# Fitting a minibinder to a CO dehydrogenase flavoprotein domain

A site made of strands and proline-rich loops asks a binder to solve two chemical problems at once. Its nonpolar side chains need covering, while its backbone groups and scattered charges need partners to replace the water that a binder pushes away. Here that site belongs to a bacterial CO dehydrogenase flavoprotein C-terminal domain-containing protein, and the binder has 94 residues.

Target sequence: MKPGDIVTAIIFPLPPENYAARYLKLGRNAIGDLAIVGVTALGYPDSSTPSGYAFRLALASVAPTPFVPAPAQTLLADTPISEAVIAEAAEAAMNACTPIDDVRGSARYRKLMVRNLTRQAITAVWEKIRQ

Starting binder: SFKKELKEIIDFASEFGIKVEVDNENSENSESYKKILKSLEKIQPYLKKEEEKAEEEADDDDDENDEFALLMLNIKVMLIVVHKLQKVFKKYIQ

The predicted pose of the binder on its target:
């Protein structure tokens, strides 16, 4: 710590008890279609939420910096988990991101892949933590 | 205000278990803001390089590794936090 510093520490989290996490990344080698999307999902039991679980999500390559789709996290905390709720959370993640077109792929394609990968990541995490 | 925007960043980080400790006694000192901004500018490319290195090691078959996925989440959230802090300090140097 230096005298006069305003931000004195950034402390890494301890893992939540009984967590599961999944990282999914869409291909970087598709000919003519370079839609690169990354999804990281963390889930764990949380007795303080109506669903009994908490999820944390981070998306890459859909904004200038990584992006947290807060509406999807809120839905998963507030609603009993099911395939339908997971699909709704994935839709919310897609709708929350605003990717731009570039030479690697269209914004529309990246949004669709956000939905698909987010659904897969949440499903994988939930299958592990529900047990 | 600076204090409000900083609190929003602290609250965001805390949702992911990340603690940002702050000393407000120097909040009116533009030179302190500049020093912190320079430190953040050194940290950001390092974190970005570590993210890219980890993503190069990942493939589709490694997506079941909980510890790797948690590391990726922490790095991405840290990049968000550093970016948010940079914006706030840049805004209030003026």
């Amino acid at each position: 710590m230096k005298p006069g510093d305003i931000v004195t520490a950034i402390i890494f989290p301890l893992p939540p008890e009984n967590y599961a996490a999944r990282y999914l990344k869409l291909g970087r080698n598709a000919i003519g279609d370079l839609a690169i999307v990354g999804v990281t999902a963390l889930g764990y039991p949380d007795s303080s939420t109506p669903s009994g679980y908490a999820f944390r999500l981070a998306l890459a390559s859909v904004a200038p910096t990584p992006f947290v789709p807060a509406p999807a996290q809120t839905l998963l905390a507030d609603t009993p988990i099911s395939e339908a709720v997971i699909a709704e959370a994935a839709e919310a993640a897609m709708n929350a991101c605003t990717p731009i077109d570039d030479v690697r792929g269209s914004a529309r394609y990246r949004k669709l892949m956000v939905r698909n990968l987010t659904r897969q990541a949440i499903t994988a995490v939930w299958e592990k933590i529900r047990q | 205000s600076f204090k409000k925007e900083l609190k929003e960043i602290i609250d965001f980080a805390s949702e992911f278990g990340i603690k940002v400790e702050v000393d407000n006694e120097n909040s009116e000192n533009s030179e302190s803001y500049k020093k912190i901004l320079k430190s953040l500018e050194k940290i950001q490319p390092y974190l970005k390089k570590e993210e890219e290195k980890a993503e190069e090691e990942a493939d589709d078959d490694d997506d079941e590794n909980d510890e790797f996925a948690l590391l990726m989440l922490n790095i991405k959230v840290m990049l968000i936090v550093v970016h948010k802090l940079q914006k706030v300090f840049k805004k209030y140097i003026q």

All structures and binding effects here come from computation, not measurement.

In the starting model, a short binder strand pairs with the target's backbone, and the binder's third helix lies across neighbouring strands and loops. At each step, a script mutates the parent sequence, meaning the best design so far, and the result is compared with that parent. Mutations always refer to the binder.

## Step 1: alanine 69 to glutamate, phenylalanine 89 to isoleucine

This pair comes out far behind in the prediction, with no reliable bound arrangement. Both positions are in the third helix, where Ala69 sits against the target's Ala21 and Arg22, and Phe89 against its Ile6 and Val7. Glutamate may force a charge into a tight space, and isoleucine may lack the ring's reach, but the effects cannot be separated.

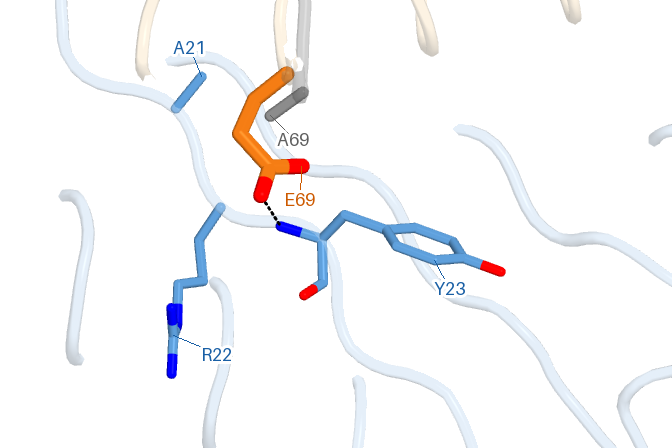
Alanine 69 to glutamate near the target's Ala21, Arg22 and Tyr23, with the old side chain gray, the new one orange and target residues blue. Only one of the repeated predictions is pictured each time, with dashes for its possible hydrogen bonds; some don't hold up in repeat predictions, and the text doesn't count them.

## Step 2: asparagine 26 to tryptophan, leucine 85 to isoleucine

The prediction puts this variant behind the parent. Asn26, in a loop, only grazes the target's Ile6, and Leu85, in the third helix, grazes its Val7. The mutant cannot be placed with confidence, and such faint original contacts do not explain why.

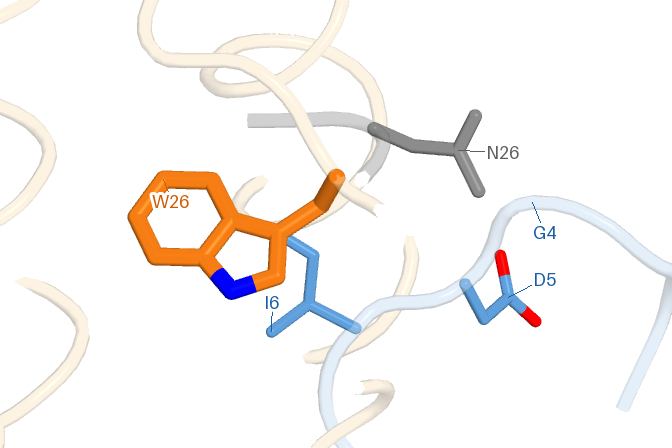
Asparagine 26 to tryptophan beside the target's Gly4, Asp5 and Ile6.

## Step 3: glutamate 28 to aspartate

This mutation comes out about level in the prediction. It shortens a loop side chain while keeping its charge, and neither version makes lasting contact with the target. The parent stays.

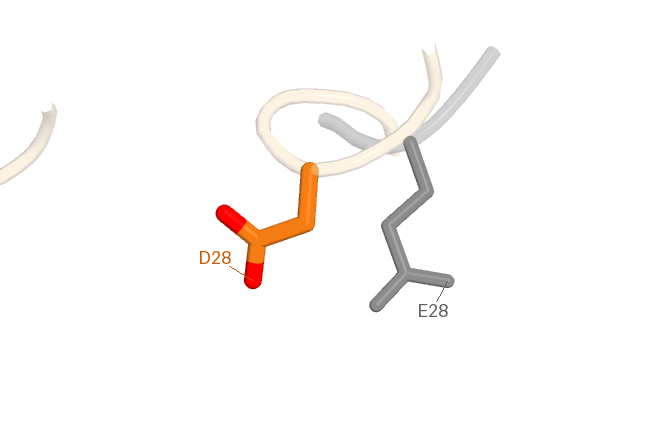
Glutamate 28 to aspartate, with no target residue near enough to draw.

## Step 4: glutamate 15 to threonine, glutamate 21 to isoleucine, glutamate 67 to leucine

The three together leave the prediction essentially unchanged, and none is kept. In the first helix, Thr15 preserves a backbone hydrogen bond to the target's Arg56. On the strand, Ile21 still pairs with the target's Thr8 and Ala9 and adds packing on its Ile11. In the third helix, Leu67 only brushes the target's Tyr19, as glutamate does. Backbone bonds can survive a side-chain swap, which probably explains some of this tolerance.

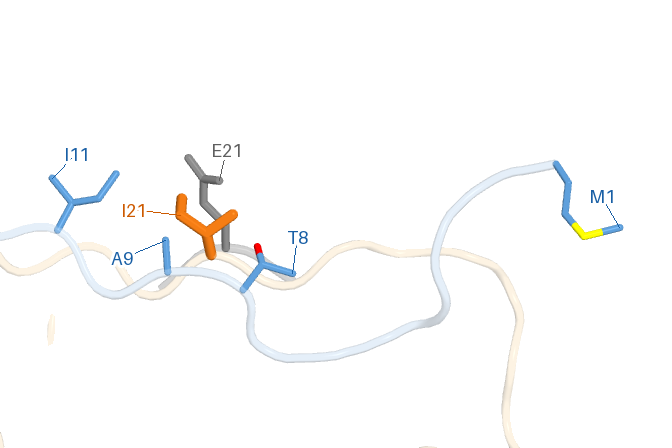
Glutamate 21 to isoleucine with the target's Thr8, Ala9 and Ile11.

## Step 5: leucine 6 to isoleucine, glycine 17 to aspartate, valine 20 to alanine

This trio falls behind in the prediction, and its placement becomes uncertain. In the parent, helix residue Leu6 lightly touches the target's Ile6, loop residue Gly17 its Ile11 to Pro13, and strand residue Val20 its Val7 and Ala9. Glycine permits turns that other residues resist, so losing it could distort the approach to the strand, though the contacts cannot confirm this.

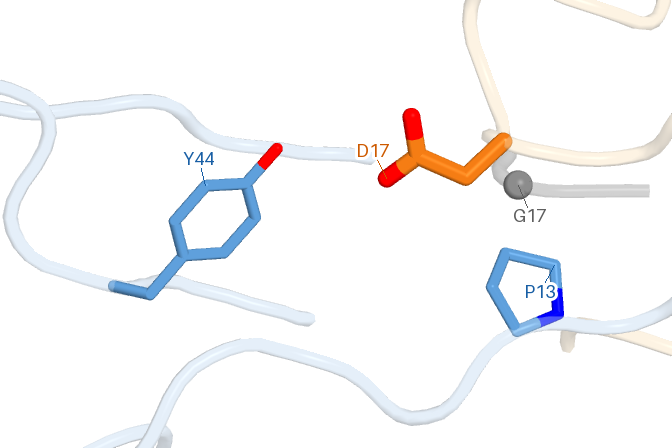
Glycine 17 to aspartate near the target's Pro13 and Tyr44.

## Step 6: aspartate 59 to glutamate

The prediction is a near tie, so aspartate remains. In this parent, neither the original loop residue nor its longer replacement holds a steady contact with the target.

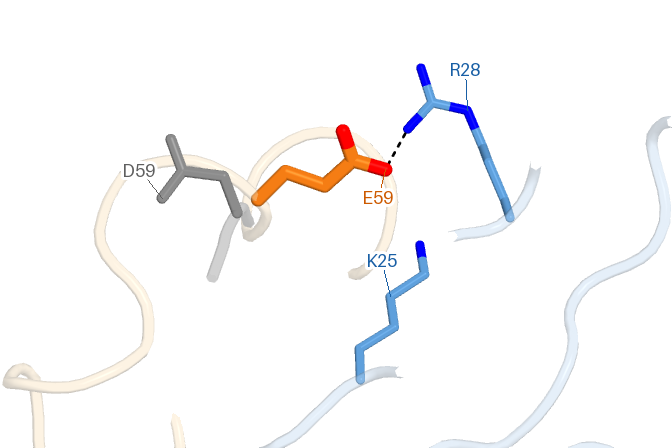
Aspartate 59 to glutamate with the target's Lys25 and Arg28.

## Step 7: isoleucine 36 to alanine, isoleucine 80 to valine

Trimming both side chains comes out roughly even in the prediction, and the parent stands. In the second helix, Ala36 lets go of the target's Ile6, but the binder's Ser32 now touches it, perhaps compensating. In the third helix, Val80 keeps the target's Pro66 and trades its Phe67 for Thr65. The binder's Glu55 also loses a backbone hydrogen bond to the target's Lys25.

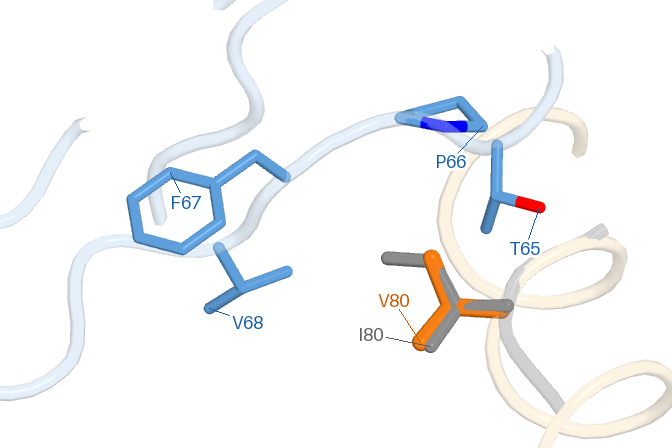
Isoleucine 80 to valine against the target's Thr65, Pro66 and Phe67.

## Step 8: phenylalanine 2 to isoleucine, isoleucine 18 to tyrosine, glutamate 21 to lysine

Again the prediction hardly moves, and nothing carries forward. Position 2, in the first helix, stays clear of the target. Tyr18 turns a glancing loop contact into packing on the target's Ile10 and Pro13, while Lys21 keeps the backbone bond to its Ala9 but drops the one to Thr8. With acidic, nonpolar and basic residues all tolerated, position 21 appears to contribute mainly its backbone.

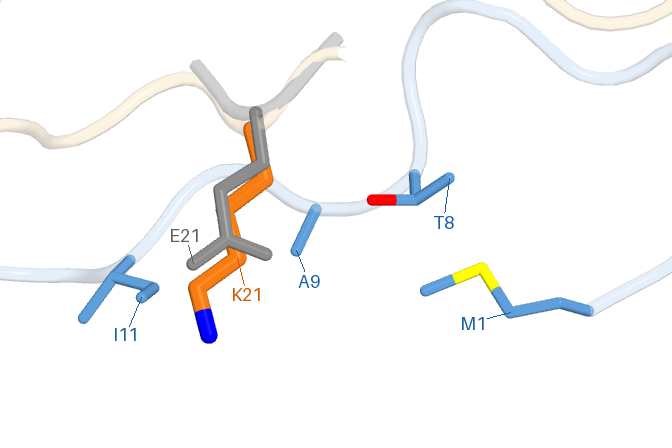
Glutamate 21 to lysine with the target's Thr8, Ala9 and Ile11.

## Step 9: lysine 19 to leucine, glutamate 55 to tryptophan, leucine 85 to methionine

These mutations come out behind in the prediction, leaving no trustworthy model of the complex. In the parent, Lys19 pairs with the backbone of the target's Ile11, and Glu55, in the second helix, hydrogen bonds to its Tyr23 and Lys25. Tryptophan may be too bulky for that polar spot. However, both variants that replace Leu85 have lost their footing, so its light touch on the target's Val7 does not clear it.

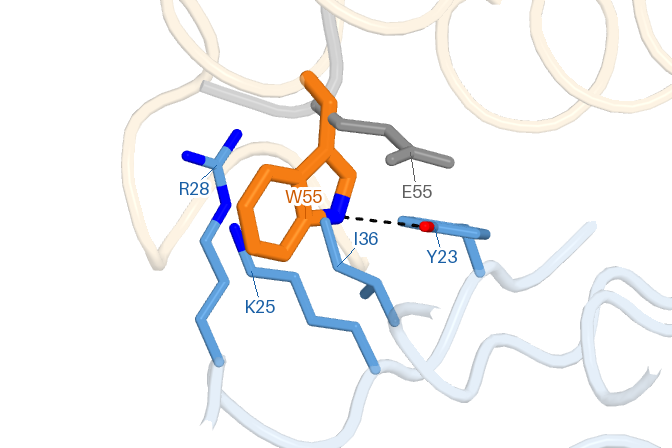
Glutamate 55 to tryptophan near the target's Tyr23, Lys25 and Arg28.

## Step 10: leucine 6 to phenylalanine, serine 32 to asparagine, methionine 78 to leucine

This set finishes about level in the prediction and is not retained. Phe6 loses a faint contact with the target's Ile6, and Asn32 gains one. In the third helix, Leu78 covers the target's Ile10 and Phe12 just as methionine does, as suits an exchange of similar nonpolar side chains. The binder's Ile18 also settles against that phenylalanine.

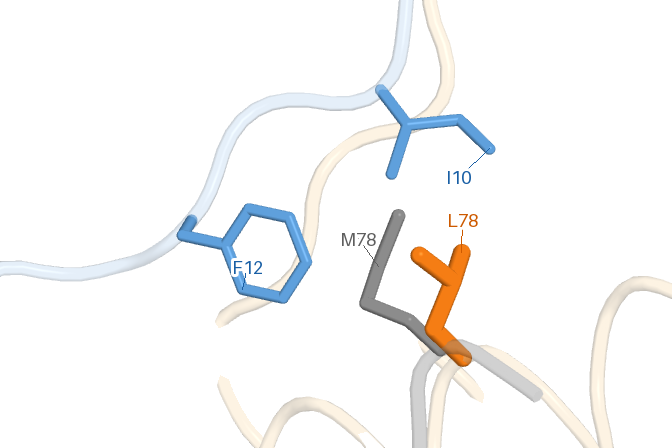
Methionine 78 to leucine beside the target's Ile10 and Phe12.

## Step 11: serine 32 to alanine, leucine 70 to isoleucine, isoleucine 80 to alanine

The prediction places this variant far behind, without a dependable bound structure. Ser32 has no steady contact in the parent, but Leu70, in the third helix, nestles among the target's Pro15, Tyr19 and Leu42, and Ile80 covers its Pro66 and Phe67. Isoleucine branches closer to the backbone than leucine and may fit poorly, while alanine removes more surface than the valine tolerated earlier. Either could be responsible.

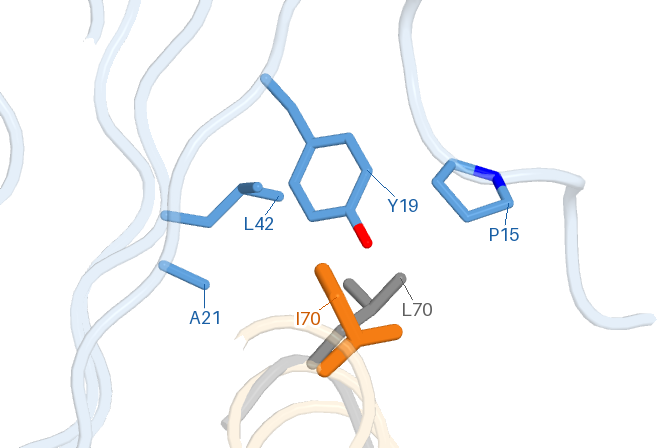
Leucine 70 to isoleucine among the target's Pro15, Tyr19, Ala21 and Leu42.

## Step 12: aspartate 23 to lysine, lysine 76 to glutamine, methionine 78 to alanine

This combination comes out far ahead in the prediction, and all three mutations enter the parent sequence. In the third helix, Lys76 lies against the target's Ala58, Ala60 and Pro66, a nonpolar setting for a charge. Gln76 keeps Ala58 and Pro66 and adds a hydrogen bond to the target's Thr40, so a neutral amide plausibly suits it better.

On the strand, Lys23 no longer puts an acid against the target's Asp5, and its backbone bond shifts from the target's Ile6 to Val7. Ala78 releases the target's Ile10 but keeps its Phe12, which the binder's Ile18 now touches too. The binder's Glu55 loses its bond to the target's Tyr23. No single mutation can be credited with the gain.

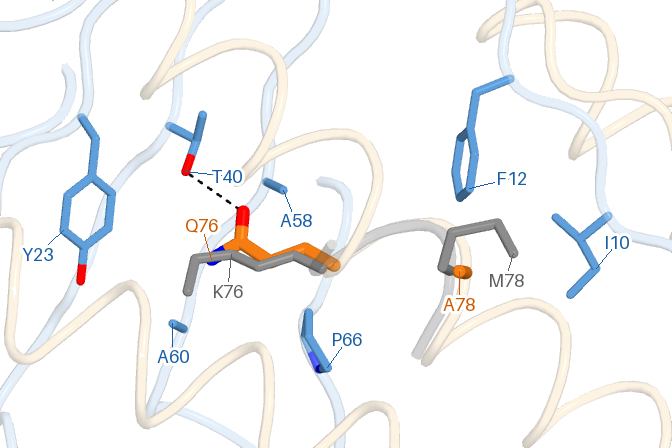
Lysine 76 to glutamine and methionine 78 to alanine with the target's Ile10, Phe12, Thr40, Ala58 and Pro66.

## Step 13: glutamate 67 to tyrosine, leucine 70 to phenylalanine

The pair moves ahead in the prediction and becomes part of the parent. Phe70 keeps leucine's partners on the target and adds Pro13, Leu14 and Pro16. Where Glu67 only skims the target's Tyr19, Tyr67 makes a backbone hydrogen bond to it and rests on Pro15. Aromatic rings stack well against prolines, which likely favours this pair, although their separate shares are unknown.

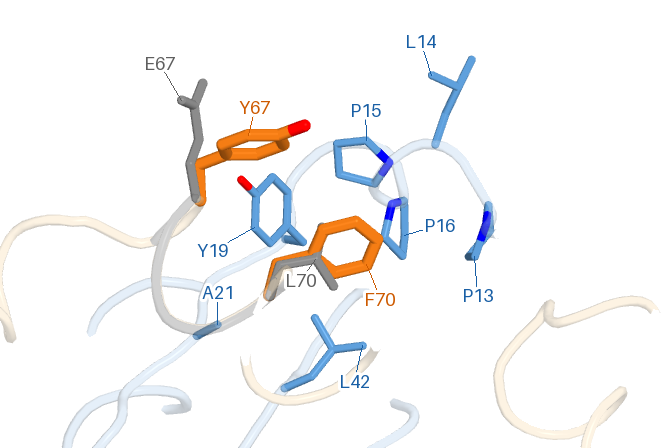
Leucine 70 to phenylalanine and glutamate 67 to tyrosine along the target's Pro13 to Pro16, Tyr19 and Leu42.

## Step 14: aspartate 63 to lysine, isoleucine 80 to methionine

Here the variant lands behind in the prediction. In this parent, loop residue Asp63 forms a salt bridge with the target's Arg22. Lys63 gives that up and sits near the target's Lys25, a like charge. Met80 extends its packing from the target's Pro66 to Phe67 and Val68, and other contacts shift, but the charge reversal may outweigh any benefit.

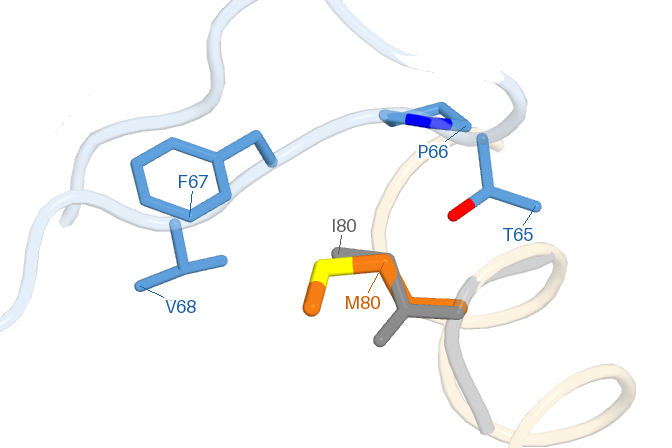
Isoleucine 80 to methionine with the target's Thr65, Pro66, Phe67 and Val68.

## Step 15: glutamate 15 to aspartate, leucine 73 to valine, leucine 79 to phenylalanine

The parent stays, as these three come out behind in the prediction. Asp15 keeps the backbone bond to the target's Arg56, and Phe79 stays on its Pro66. The shorter Val73, in the third helix, still touches the target's Thr40 but no longer its Leu42. The binder's Asp66 also loses its hold on the target's Ala20 and Ala21, suggesting that the helix sits less snugly.

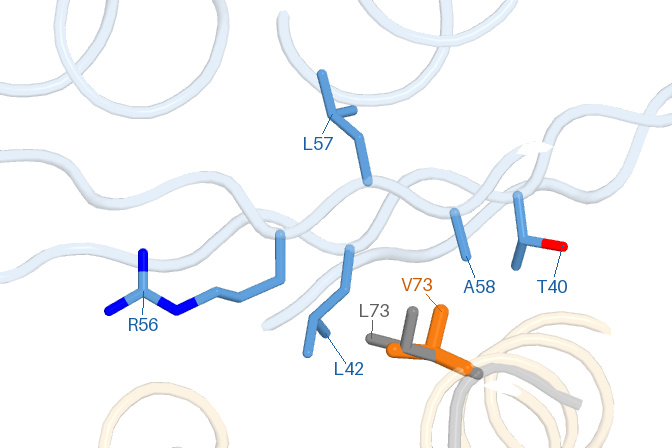
Leucine 73 to valine with the target's Thr40, Leu42 and Ala58.

## Step 16: glutamate 55 to glutamine

On its own, this mutation comes out ahead in the prediction and is kept. Glutamine removes a charge while preserving size and the backbone hydrogen bond to the target's Lys25. The one new contact is elsewhere, between the binder's Asn24 and the target's Ile6. A neutral side chain may be easier to withdraw from water, but the contacts do not really explain the gain.

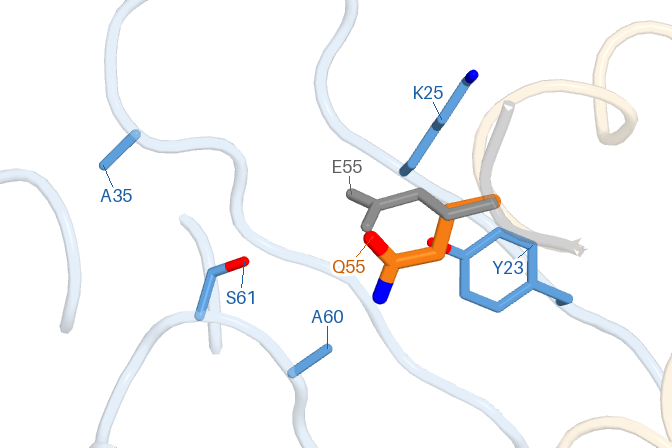
Glutamate 55 to glutamine near the target's Tyr23, Lys25 and Ala60.

## Step 17: serine 27 to glutamate, asparagine 29 to alanine, aspartate 59 to glutamate

These loop mutations slip behind in the prediction. Positions 27 and 29 have no lasting target contact before or after. Asp59, however, now forms a salt bridge with the target's Lys25, which Glu59 fails to keep. The same swap is neutral in step 6, when there is no bridge to lose, so its cost may depend on the parent. The binder's strand gains backbone bonds, while its Asn24 leaves the target's Ile6.

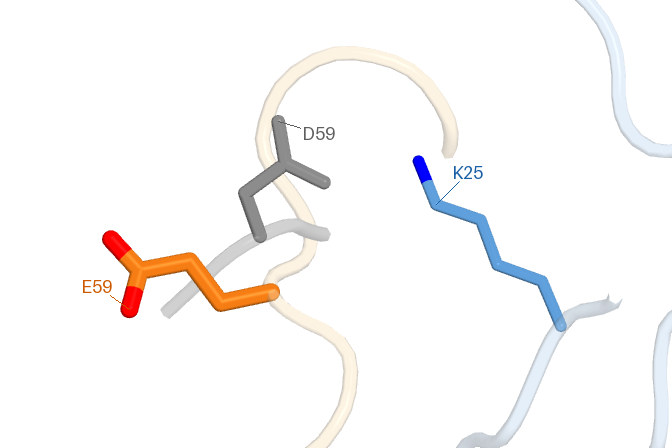
Aspartate 59 to glutamate beside the target's Lys25.

## The resulting design

The best design is the one from step 16, carrying Lys23, Gln55, Tyr67, Phe70, Gln76 and Ala78. It comes out far ahead of the starting binder in the prediction, with a confidently modelled interface.

Final binder: SFKKELKEIIDFASEFGIKVEVKNENSENSESYKKILKSLEKIQPYLKKEEEKAQEEADDDDDENDYFAFLMLNIQVALIVVHKLQKVFKKYIQ

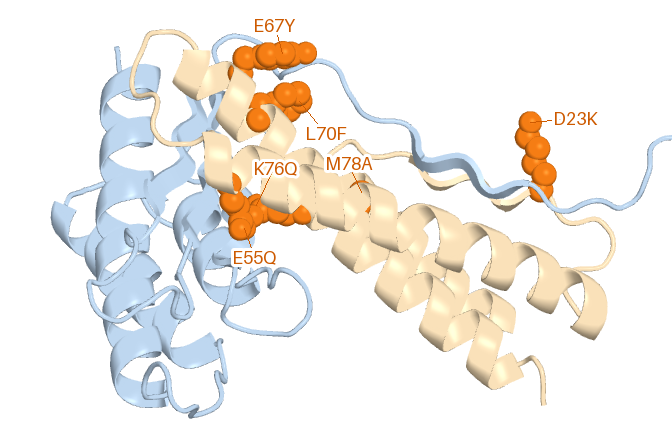
The final complex, with the target pale blue, the binder pale orange and side chains that differ from the start as orange spheres.

## What this target wants from a binder

The predictions favour an interface carried by the binder's third helix: aromatics at 67 and 70 against the target's Pro13 to Pro16 loop, leucine at 73 reaching its Leu42, and neutral glutamine at 76 bonding to its Thr40. They also favour keeping alanine at 69 and a medium nonpolar side chain at 80, by the target's Pro66, while 78 can be small. Most of these preferences rest on grouped mutations.

Around that core, the modelled binder pairs its backbone at 19 and 21 with the target's Ile11 and Ala9, and its Phe12 and Phe16 cover the target's Val68. Aspartates at 59 and 66 meet the target's Lys25 and Lys128, and glutamine is preferred over glutamate at 55.

The predictions argue against positive charge at 63, a charge at 69, great bulk at 55 and beta-branched residues at 70 or 73. They also counsel care with Gly17, Leu85 and Phe89, each replaced only in variants whose modelled fit falls apart.